User: The target is PqqD, a pyrroloquinoline quinone biosynthesis protein from Paenibacillus wynnii, and the binder is a nanobody, numbered sequentially.

Target: MIISDKIKRKPGLDLTQMDGEWILLDADLCVVTRLNETGGRIVELLDQELTPGELAERLASEYEITLEQAQADLKRYLSTLSEAGLLDKRYEG

Starting binder: QVQLQESGGGLVQAGGSLRLSCAASGSTSRIAFTGWYRQAPGKEREFVAGIWSNGVTLYADSVKGRFTISRDNDTVYLQMNSLKPEDTAVYYCAAAILRDAETGPPERYWGQGTQVTVSS

Computed backbone of the complex, before any changes:
């Protein structure tokens, strides 16, 4: 059982960006997922393990929004990514 | 709403060749990626080769240089050359549907499998 404040994307994902959209392949499971720009950027950042706080700070800086707005957006996106099976289960909180 | 039918399996001697076919029917325009997978007795299913709807291909390291994936309309082929006994497995075709992450769980379809047996 692994419990961590850090988050990481599922290993083995292939991520490609096209026309402002991200296309994500999990070849082992034969799953293809489309993400919007923000969701794709989050998955790209999660190639490294990061805390939600670190993610929120990066998003606030990159998109020139308040930290409070970034935290709210991140909570929604992380829930979506978790439900889509795109986060590494070893890092679940 | 997508049905996949594999064919082309059989018994072949090591060093030989086989060509597998995966015919798709139904809502095939929604397929973003088609892959070949294999499962040997007592082992986990593993990815073999795949092809994107735009024609870009990828291969597992174990088959690079020996296997070639291609597509003609709604049929995906796996040409298997220089076959080895360790290639013996049930081969499955699978198709992934492009779905937005927000619209729910992933959508994919599997075929029933075709047996490939490589004798030494």
């Amino acid at each position: 059982m692994i419990i961590s404040d850090k988050i990481k994307r599922k290993p083995g994902l292939d991520l490609t960006q096209m026309d402002g959209e991200w296309i994500l392949l999990d070849a082992d499971l034969c799953v293809v997922t489309r993400l919007n720009e923000t969701g794709g950027r989050i998955v790209e950042l999660l190639d490294q393990e990061l805390t939600p706080g670190e993610l929120a700070e990066r998003l606030a800086s990159e998109y020139e929004i308040t930290l409070e707005q970034a935290q709210a957006d991140l909570k929604r996106y992380l829930s979506t990514l978790s439900e889509a099976g795109l986060l590494d289960k070893r890092y679940e909180g | 709403q997508v049905q996949l039918q594999e064919s082309g399996g059989g018994l072949v001697q090591a060093g030989g060749s086989l060509r597998l076919s995966c015919a798709a029917s139904g809502s095939t325009s929604r397929i973003a990626f088609t892959g070949w997978y294999r499962q040997a007795p007592g082992k986990e299913r593993e990815f073999v080769a795949g092809i994107w709807s735009n024609g870009v291909t990828l291969y597992a390291d174990s088959v690079k240089g020996r296997f070639t994936i291609s597509r003609d309309n709604d049929t995906v082929y796996l040409q298997m050359n220089s076959l080895k006994p360790e290639d013996t497995a049930v081969y499955y075709c699978a198709a992934a549907i492009l779905r937005d992450a927000e619209t729910g769980p992933p959508e994919r379809y599997w075929g029933q499998g075709t047996q490939v047996t490589v004798s030494s």

What is the site like?

Advisor: It centres on largely hydrophobic target strands carrying L25 and C30 to R34, beside a helix bearing T80. All structures and binding changes here are computed from a model, not measured.

User: Round one makes the binder replacements F33G and D100N. F33 rests on target L25 and V32; D100 forms a salt bridge with target R34. What is the predicted consequence?

Advisor: Reduced binding, so the starting design stays. G33 has no steady contact, and N100 only hydrogen-bonds to target R34. Losing either the ring or the charge could be responsible.

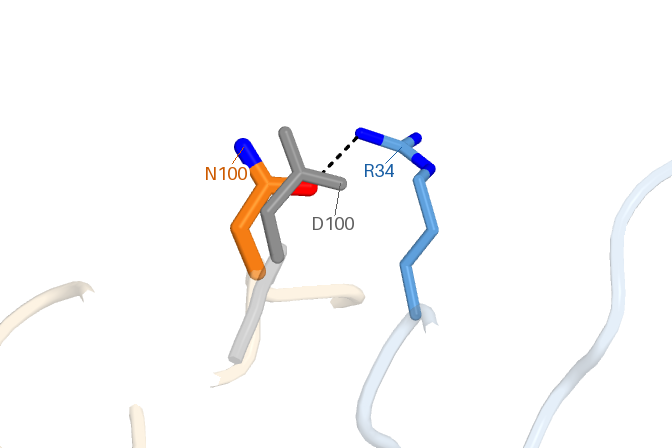
D100N beside target R34, with the old side chain gray, the new one orange and the target blue. Each close-up shows one of several predicted models, with close polar atoms joined by dashes; the text counts only contacts that most of the models share.

User: Following F33P and L98M, where L98 touches target R34, how does the binder compare with the start?

Advisor: It is predicted to bind far worse, with no reliable placement. Proline removes the aromatic ring and may distort the backbone.

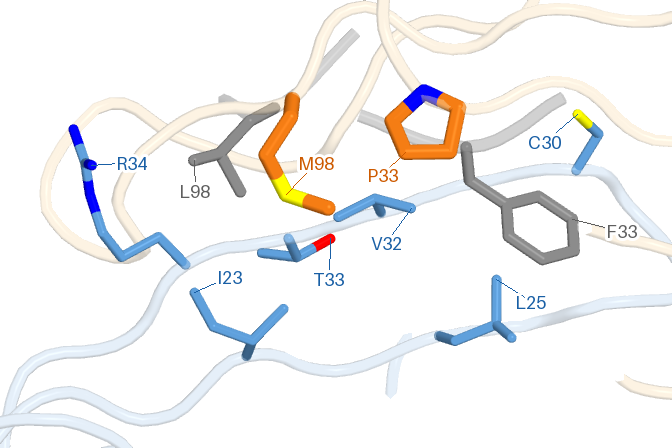
L98M and F33P laid onto the earlier pose, near target L25, V32 and R34.

User: Binder P106 touches target V31, and R108 touches target C30 and V31. Is binding better after P106I and R108W?

Advisor: No, the prediction is far worse. The binder shifts: I106 meets target V32, and W108 meets target L25, C30 and V32. Binder F33 and W52 lose V32, suggesting that the added bulk displaces them.

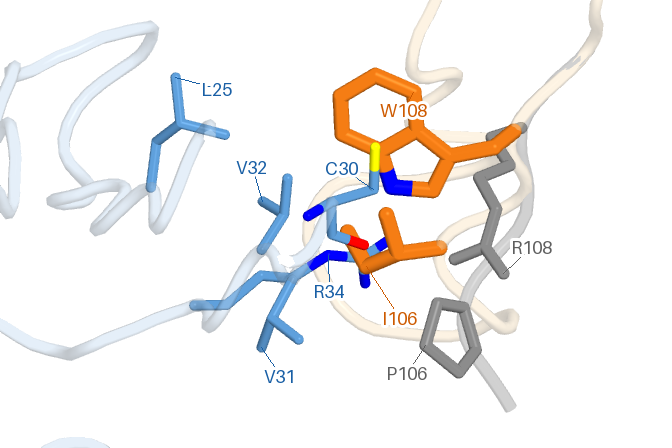
R108W and P106I near target L25, C30 and V32, with the old binder laid onto the new pose.

User: Binder V56 has no steady contact, and L98 lies against target R34. Which binds more tightly, the start or the variant with V56D and L98M?

Advisor: The variant, by prediction, making it the best design so far. M98 reaches target I23 and V32 as well as R34, and binder R99 gains target T33. D56 finds no steady partner. The loop may sit better, though neither replacement is isolated.

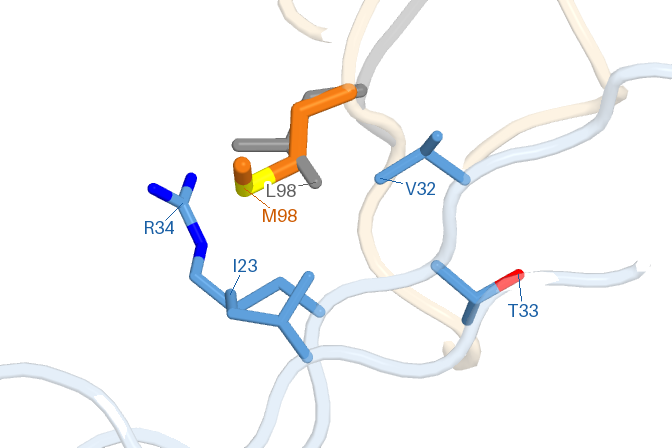
L98M among target I23, V32, T33 and R34.

User: Binder R99 pairs its backbone with target V32 and R34 and touches T33 and A84; binder P106 touches target V31. Is R99W with P106V a downgrade?

Advisor: Yes, a predicted downgrade. W99 keeps those contacts and adds target T80, while V106 adds target A84. The contacts don't explain the decline.

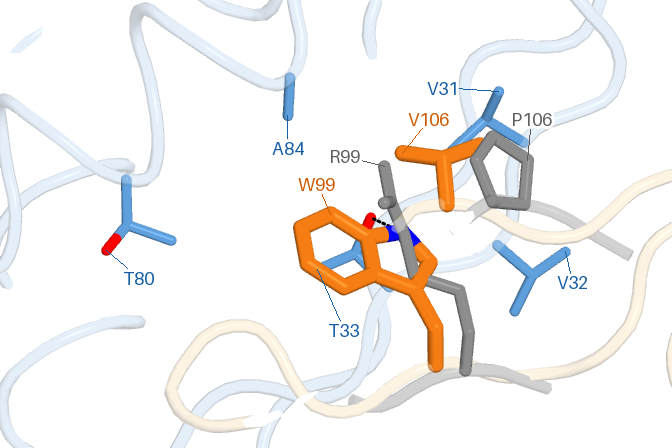
R99W and P106V near target V31, T33, T80 and A84.

User: Summarise the effect of R99L and R108A, which replace the arginines lying along target C30 to R34.

Advisor: Reduced binding in the model. L99 loses the backbone pairing and only grazes target R34, while A108 retains just target C30. The loop probably loosens its hold on the strand.

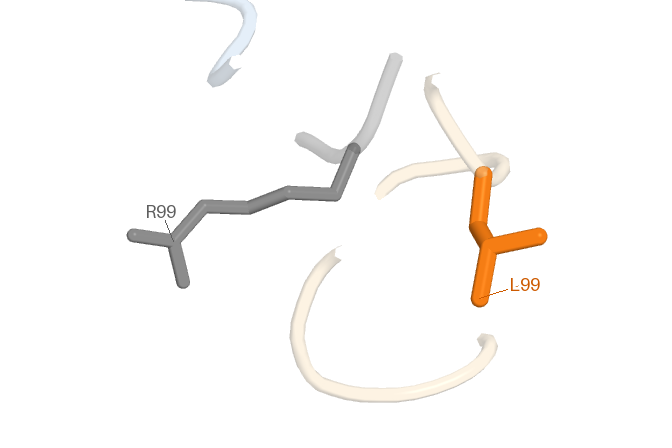
R99L, with the old binder laid onto the new pose and no target residue close enough to draw.

User: Binder I97 only brushes target V32, while R99 leans on target T33 and A84. Following I97F and R99E, how does binding compare?

Advisor: It is predicted to be worse. F97 gains nothing, and E99 keeps the backbone pairing but loses target T33 and A84. Those lost contacts may matter even with the backbone in place.

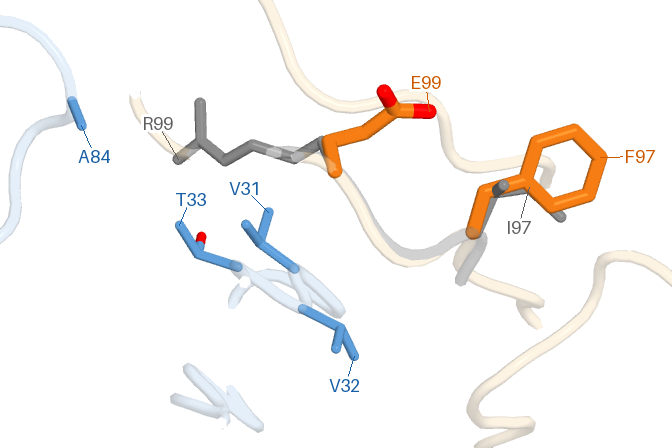
R99E and I97F near target V32, T33 and A84.

User: Binder A32 now skims target V32, and F33 covers target L25 and V32. Is binding better after A32L and F33Y?

Advisor: No, it is computed to be worse. L32 presses against target V32 and Y33 adds target C30, so the contacts offer no clear reason.

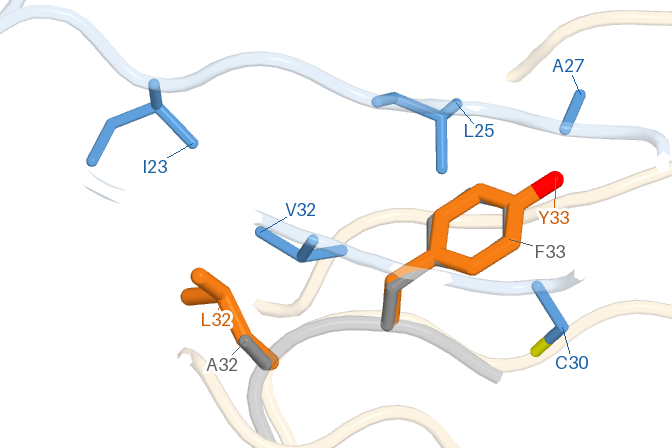
F33Y and A32L near target L25, C30 and V32.

User: F33Q and R99D alter the ring over target L25 and the arginine on target T33. Which binds more tightly, this variant or the best design so far?

Advisor: The best design so far, by a wide predicted margin. The variant cannot be placed with confidence. Polar groups may poorly replace the lost packing.

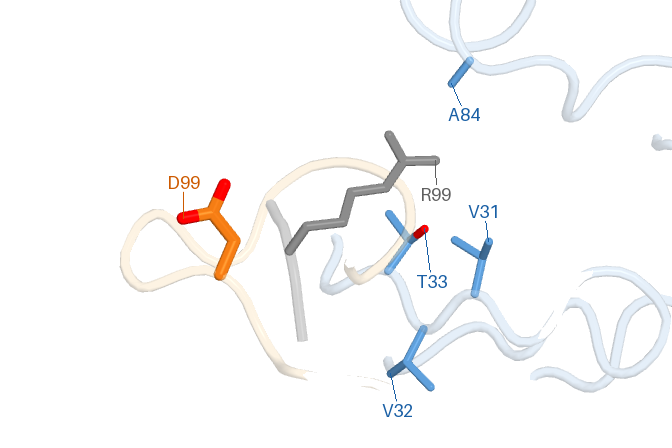
R99D laid onto the earlier pose, near target V32, T33 and A84.

User: Binder A101 makes only a backbone hydrogen bond, to target R34, and R99 still meets target T33 and A84. Is R99Y with A101V a downgrade?

Advisor: No, a predicted upgrade, and both carry forward. Y99 lies across target V31, V32 and T33, while V101 reaches target T33, L35 and T80. Their hydrogen bonds persist, so the pair probably adds hydrophobic packing to an intact strand pairing.

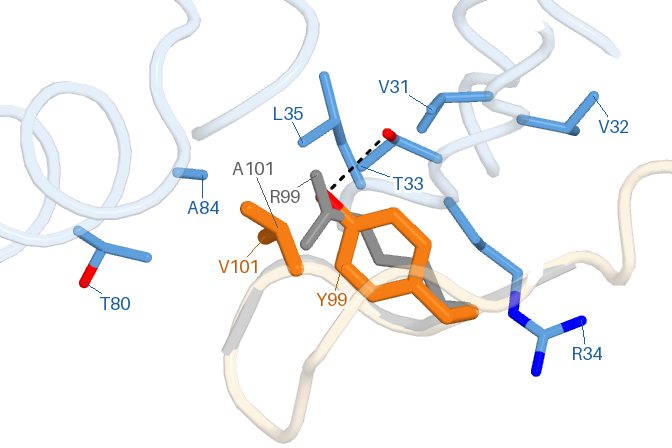
R99Y and A101V beside target V31 to L35 and T80.

User: What is the consequence of L58I and V101A? L58 touches target L25, and V101 touches target T33, L35 and T80.

Advisor: Reduced predicted binding. I58 makes only glancing contacts, and A101 loses target T33 and T80. Thinner packing at either position could account for it.

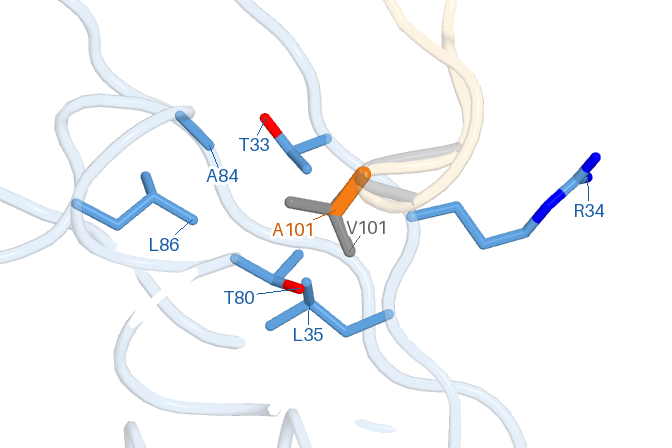
V101A near target T33, L35 and T80.

User: Following V101L at that same patch and P105R, where proline has no steady contact, how does the binder compare?

Advisor: It is modelled to bind better and becomes the best design so far. L101 keeps valine's contacts and adds target Y77; R105 has no stable partner. Leucine plausibly fills the space between strand and helix more fully, though R105 could contribute indirectly.

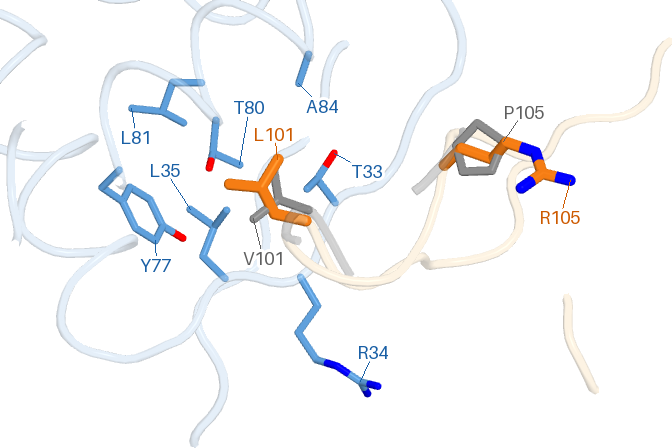
V101L and P105R with target T33, L35, Y77 and T80.

User: Binder A96 sits against target C30, V31 and V32, and I97 grazes that V32. Is binding better after A96Y and I97F?

Advisor: No, it is predicted to be far worse, and no dependable pose emerges. Alanine's snug position probably leaves no room for tyrosine, although I97F may share the blame.

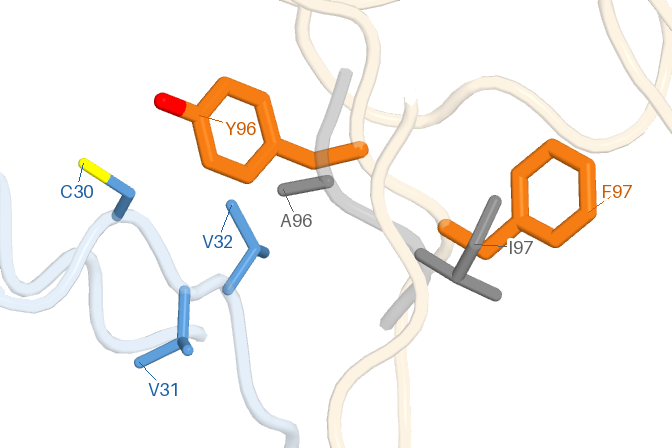
A96Y and I97F near target C30, V31 and V32.

User: Binder M98 touches target I23, V32 and R34. Binder R108 touches target C30 and V31 and hydrogen-bonds to the L29 backbone. Which binds more tightly, this design or its variant with M98L and R108S?

Advisor: Neither; the predictions look equivalent, so the design stays. L98 covers methionine's partners plus target T33, suggesting methionine is not essential. S108 makes little contact, but binder W110 settles onto target C30, perhaps compensating.

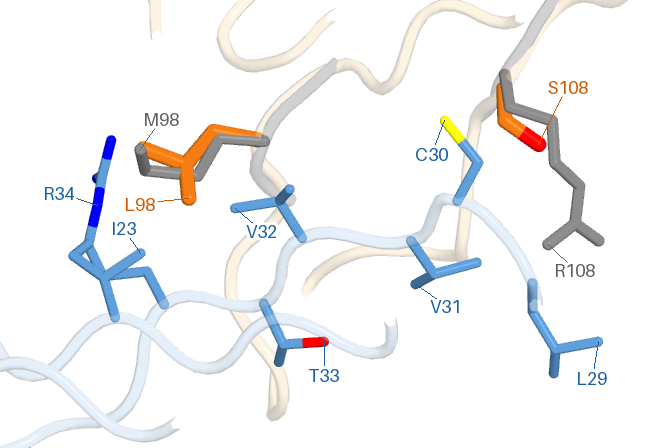
M98L and R108S with target I23 and L29 to R34.

User: Is D100E with R108Y a downgrade? D100 pairs with target R34, and R108 lies along target L29 to V31.

Advisor: No, essentially a lateral move in the model, and neither is kept. E100 preserves the salt bridge and leans on target R34; Y108 touches only target V31. Either acid seems to suit that positive charge.

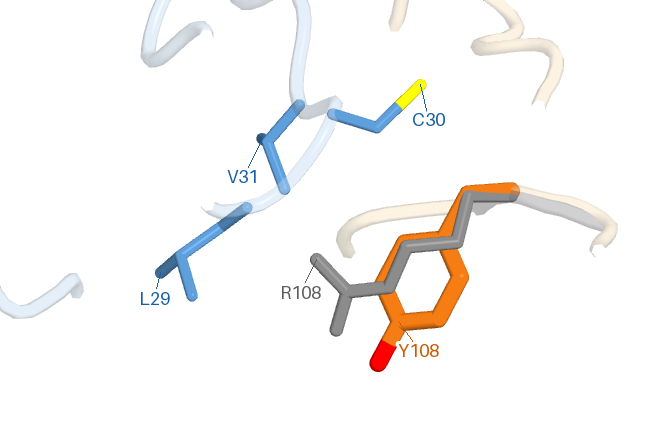
R108Y near target L29, C30 and V31.

User: Summarise L58V with R108S, replacing the leucine on target L25 and that same binder arginine.

Advisor: Predicted binding is about unaltered, so nothing carries forward. V58 loses target L25, S108 hardly reaches the target, and binder W110 again meets target C30. The original contacts appear dispensable in this combination.

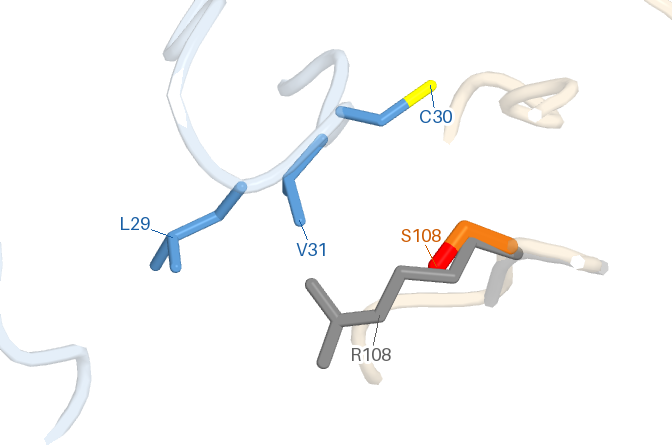
R108S near target L29, C30 and V31.

User: Binder F33 covers target L25 and V32, and N54 brushes target M18. How does binding compare following F33D and N54L?

Advisor: It is computed to be far worse, with no trustworthy pose. Burying a charge against hydrophobic residues is a likely cost, though the effect of N54L is not separated.

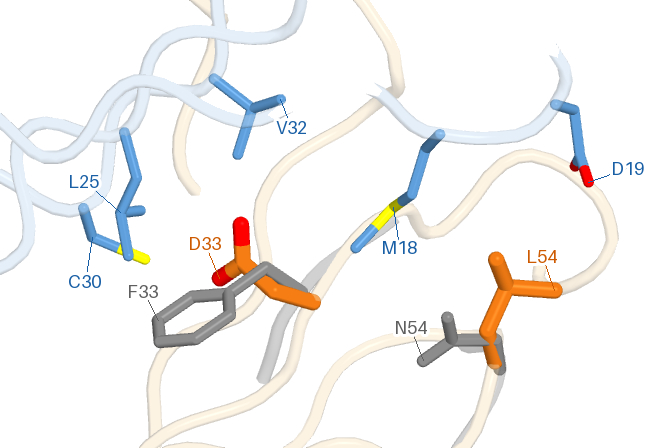
F33D and N54L laid onto the earlier pose, near target M18, L25 and V32.

User: Binder W52 spans target M18, I23, L25 and V32, and Y99 covers target V31 to T33. Is binding better after W52V and Y99N?

Advisor: No, the prediction is worse. V52 only grazes target L25, and N99 keeps just the backbone pairing. Both smaller side chains probably leave hydrophobic surface uncovered.

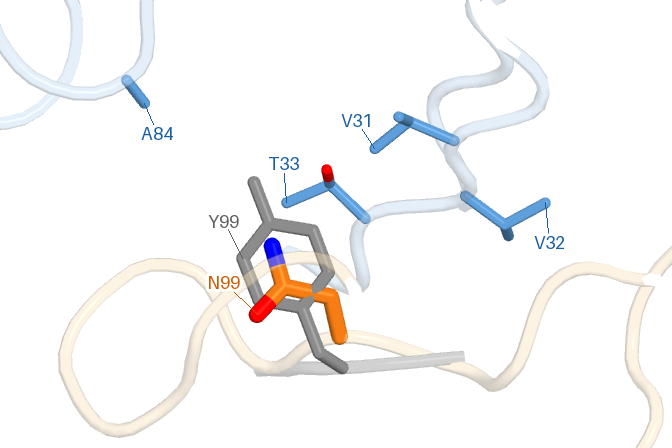
Y99N near target V31, V32 and T33.

User: Y99R and L101V alter that tyrosine and the leucine reaching target Y77. Which binds more tightly, the variant or the best design so far?

Advisor: The best design so far, according to the model. R99 hydrogen-bonds to the target A84 backbone but stops packing against target V31 and V32. V101 loses target Y77, and binder E102 loses its salt bridge to target R76. Together, these losses probably outweigh the new bond.

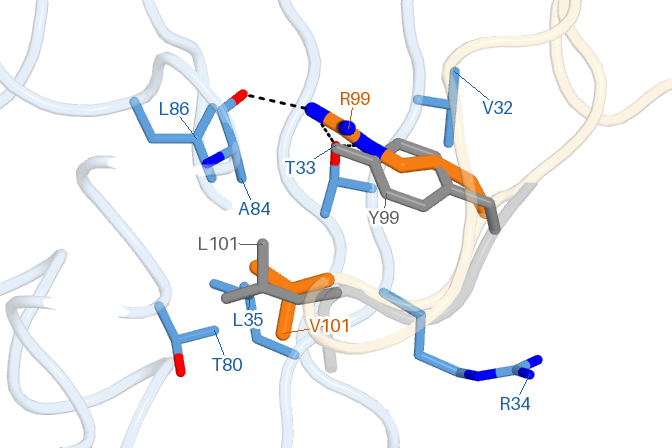
L101V and Y99R near target T33, L35, T80 and A84.

User: Which design is best overall?

Advisor: The one carrying V56D, L98M, R99Y, A101L and P105R. It is predicted to bind far better than the start, with a confidently modelled interface.

Final binder: QVQLQESGGGLVQAGGSLRLSCAASGSTSRIAFTGWYRQAPGKEREFVAGIWSNGDTLYADSVKGRFTISRDNDTVYLQMNSLKPEDTAVYYCAAAIMYDLETGRPERYWGQGTQVTVSS

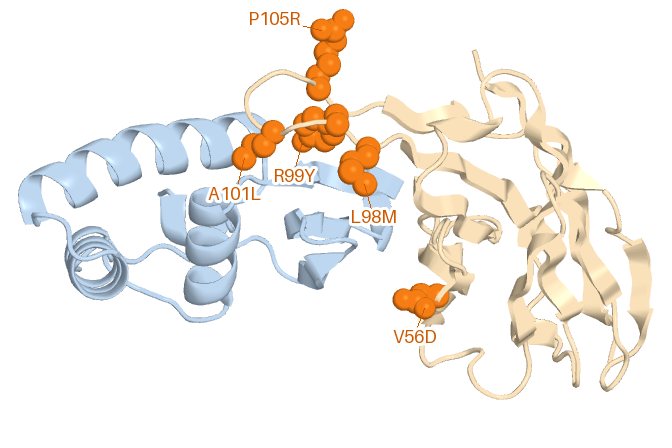
The whole final complex, with the target pale blue, the binder pale orange and side chains that differ from the start as orange spheres.

User: What does this target want from a binder?

Advisor: The predictions favor a CDR3 loop whose backbone pairs with target V32 and R34, surrounded by hydrophobic packing. Binder Y99 covers that strand, and binder L101 reaches toward target Y77 and T80. Methionine or leucine serves at binder position 98, and either acid at 100 complements target R34.

They also favor keeping the binder's aromatic F33 and W52 over target L25 and V32, and its small A96 against the strand. Binder Y37 and F47 meet target A27, though neither is varied. Binder position 108 tolerates serine or tyrosine in the combinations tried.

The predictions disfavor designs with glycine, proline or polar residues at binder position 33, bulky rings at 96 and 97, smaller side chains at 52 or 101, or I106 together with W108. Because the replacements come in pairs, these individual preferences remain inferences, and extra contacts alone do not guarantee better predicted binding.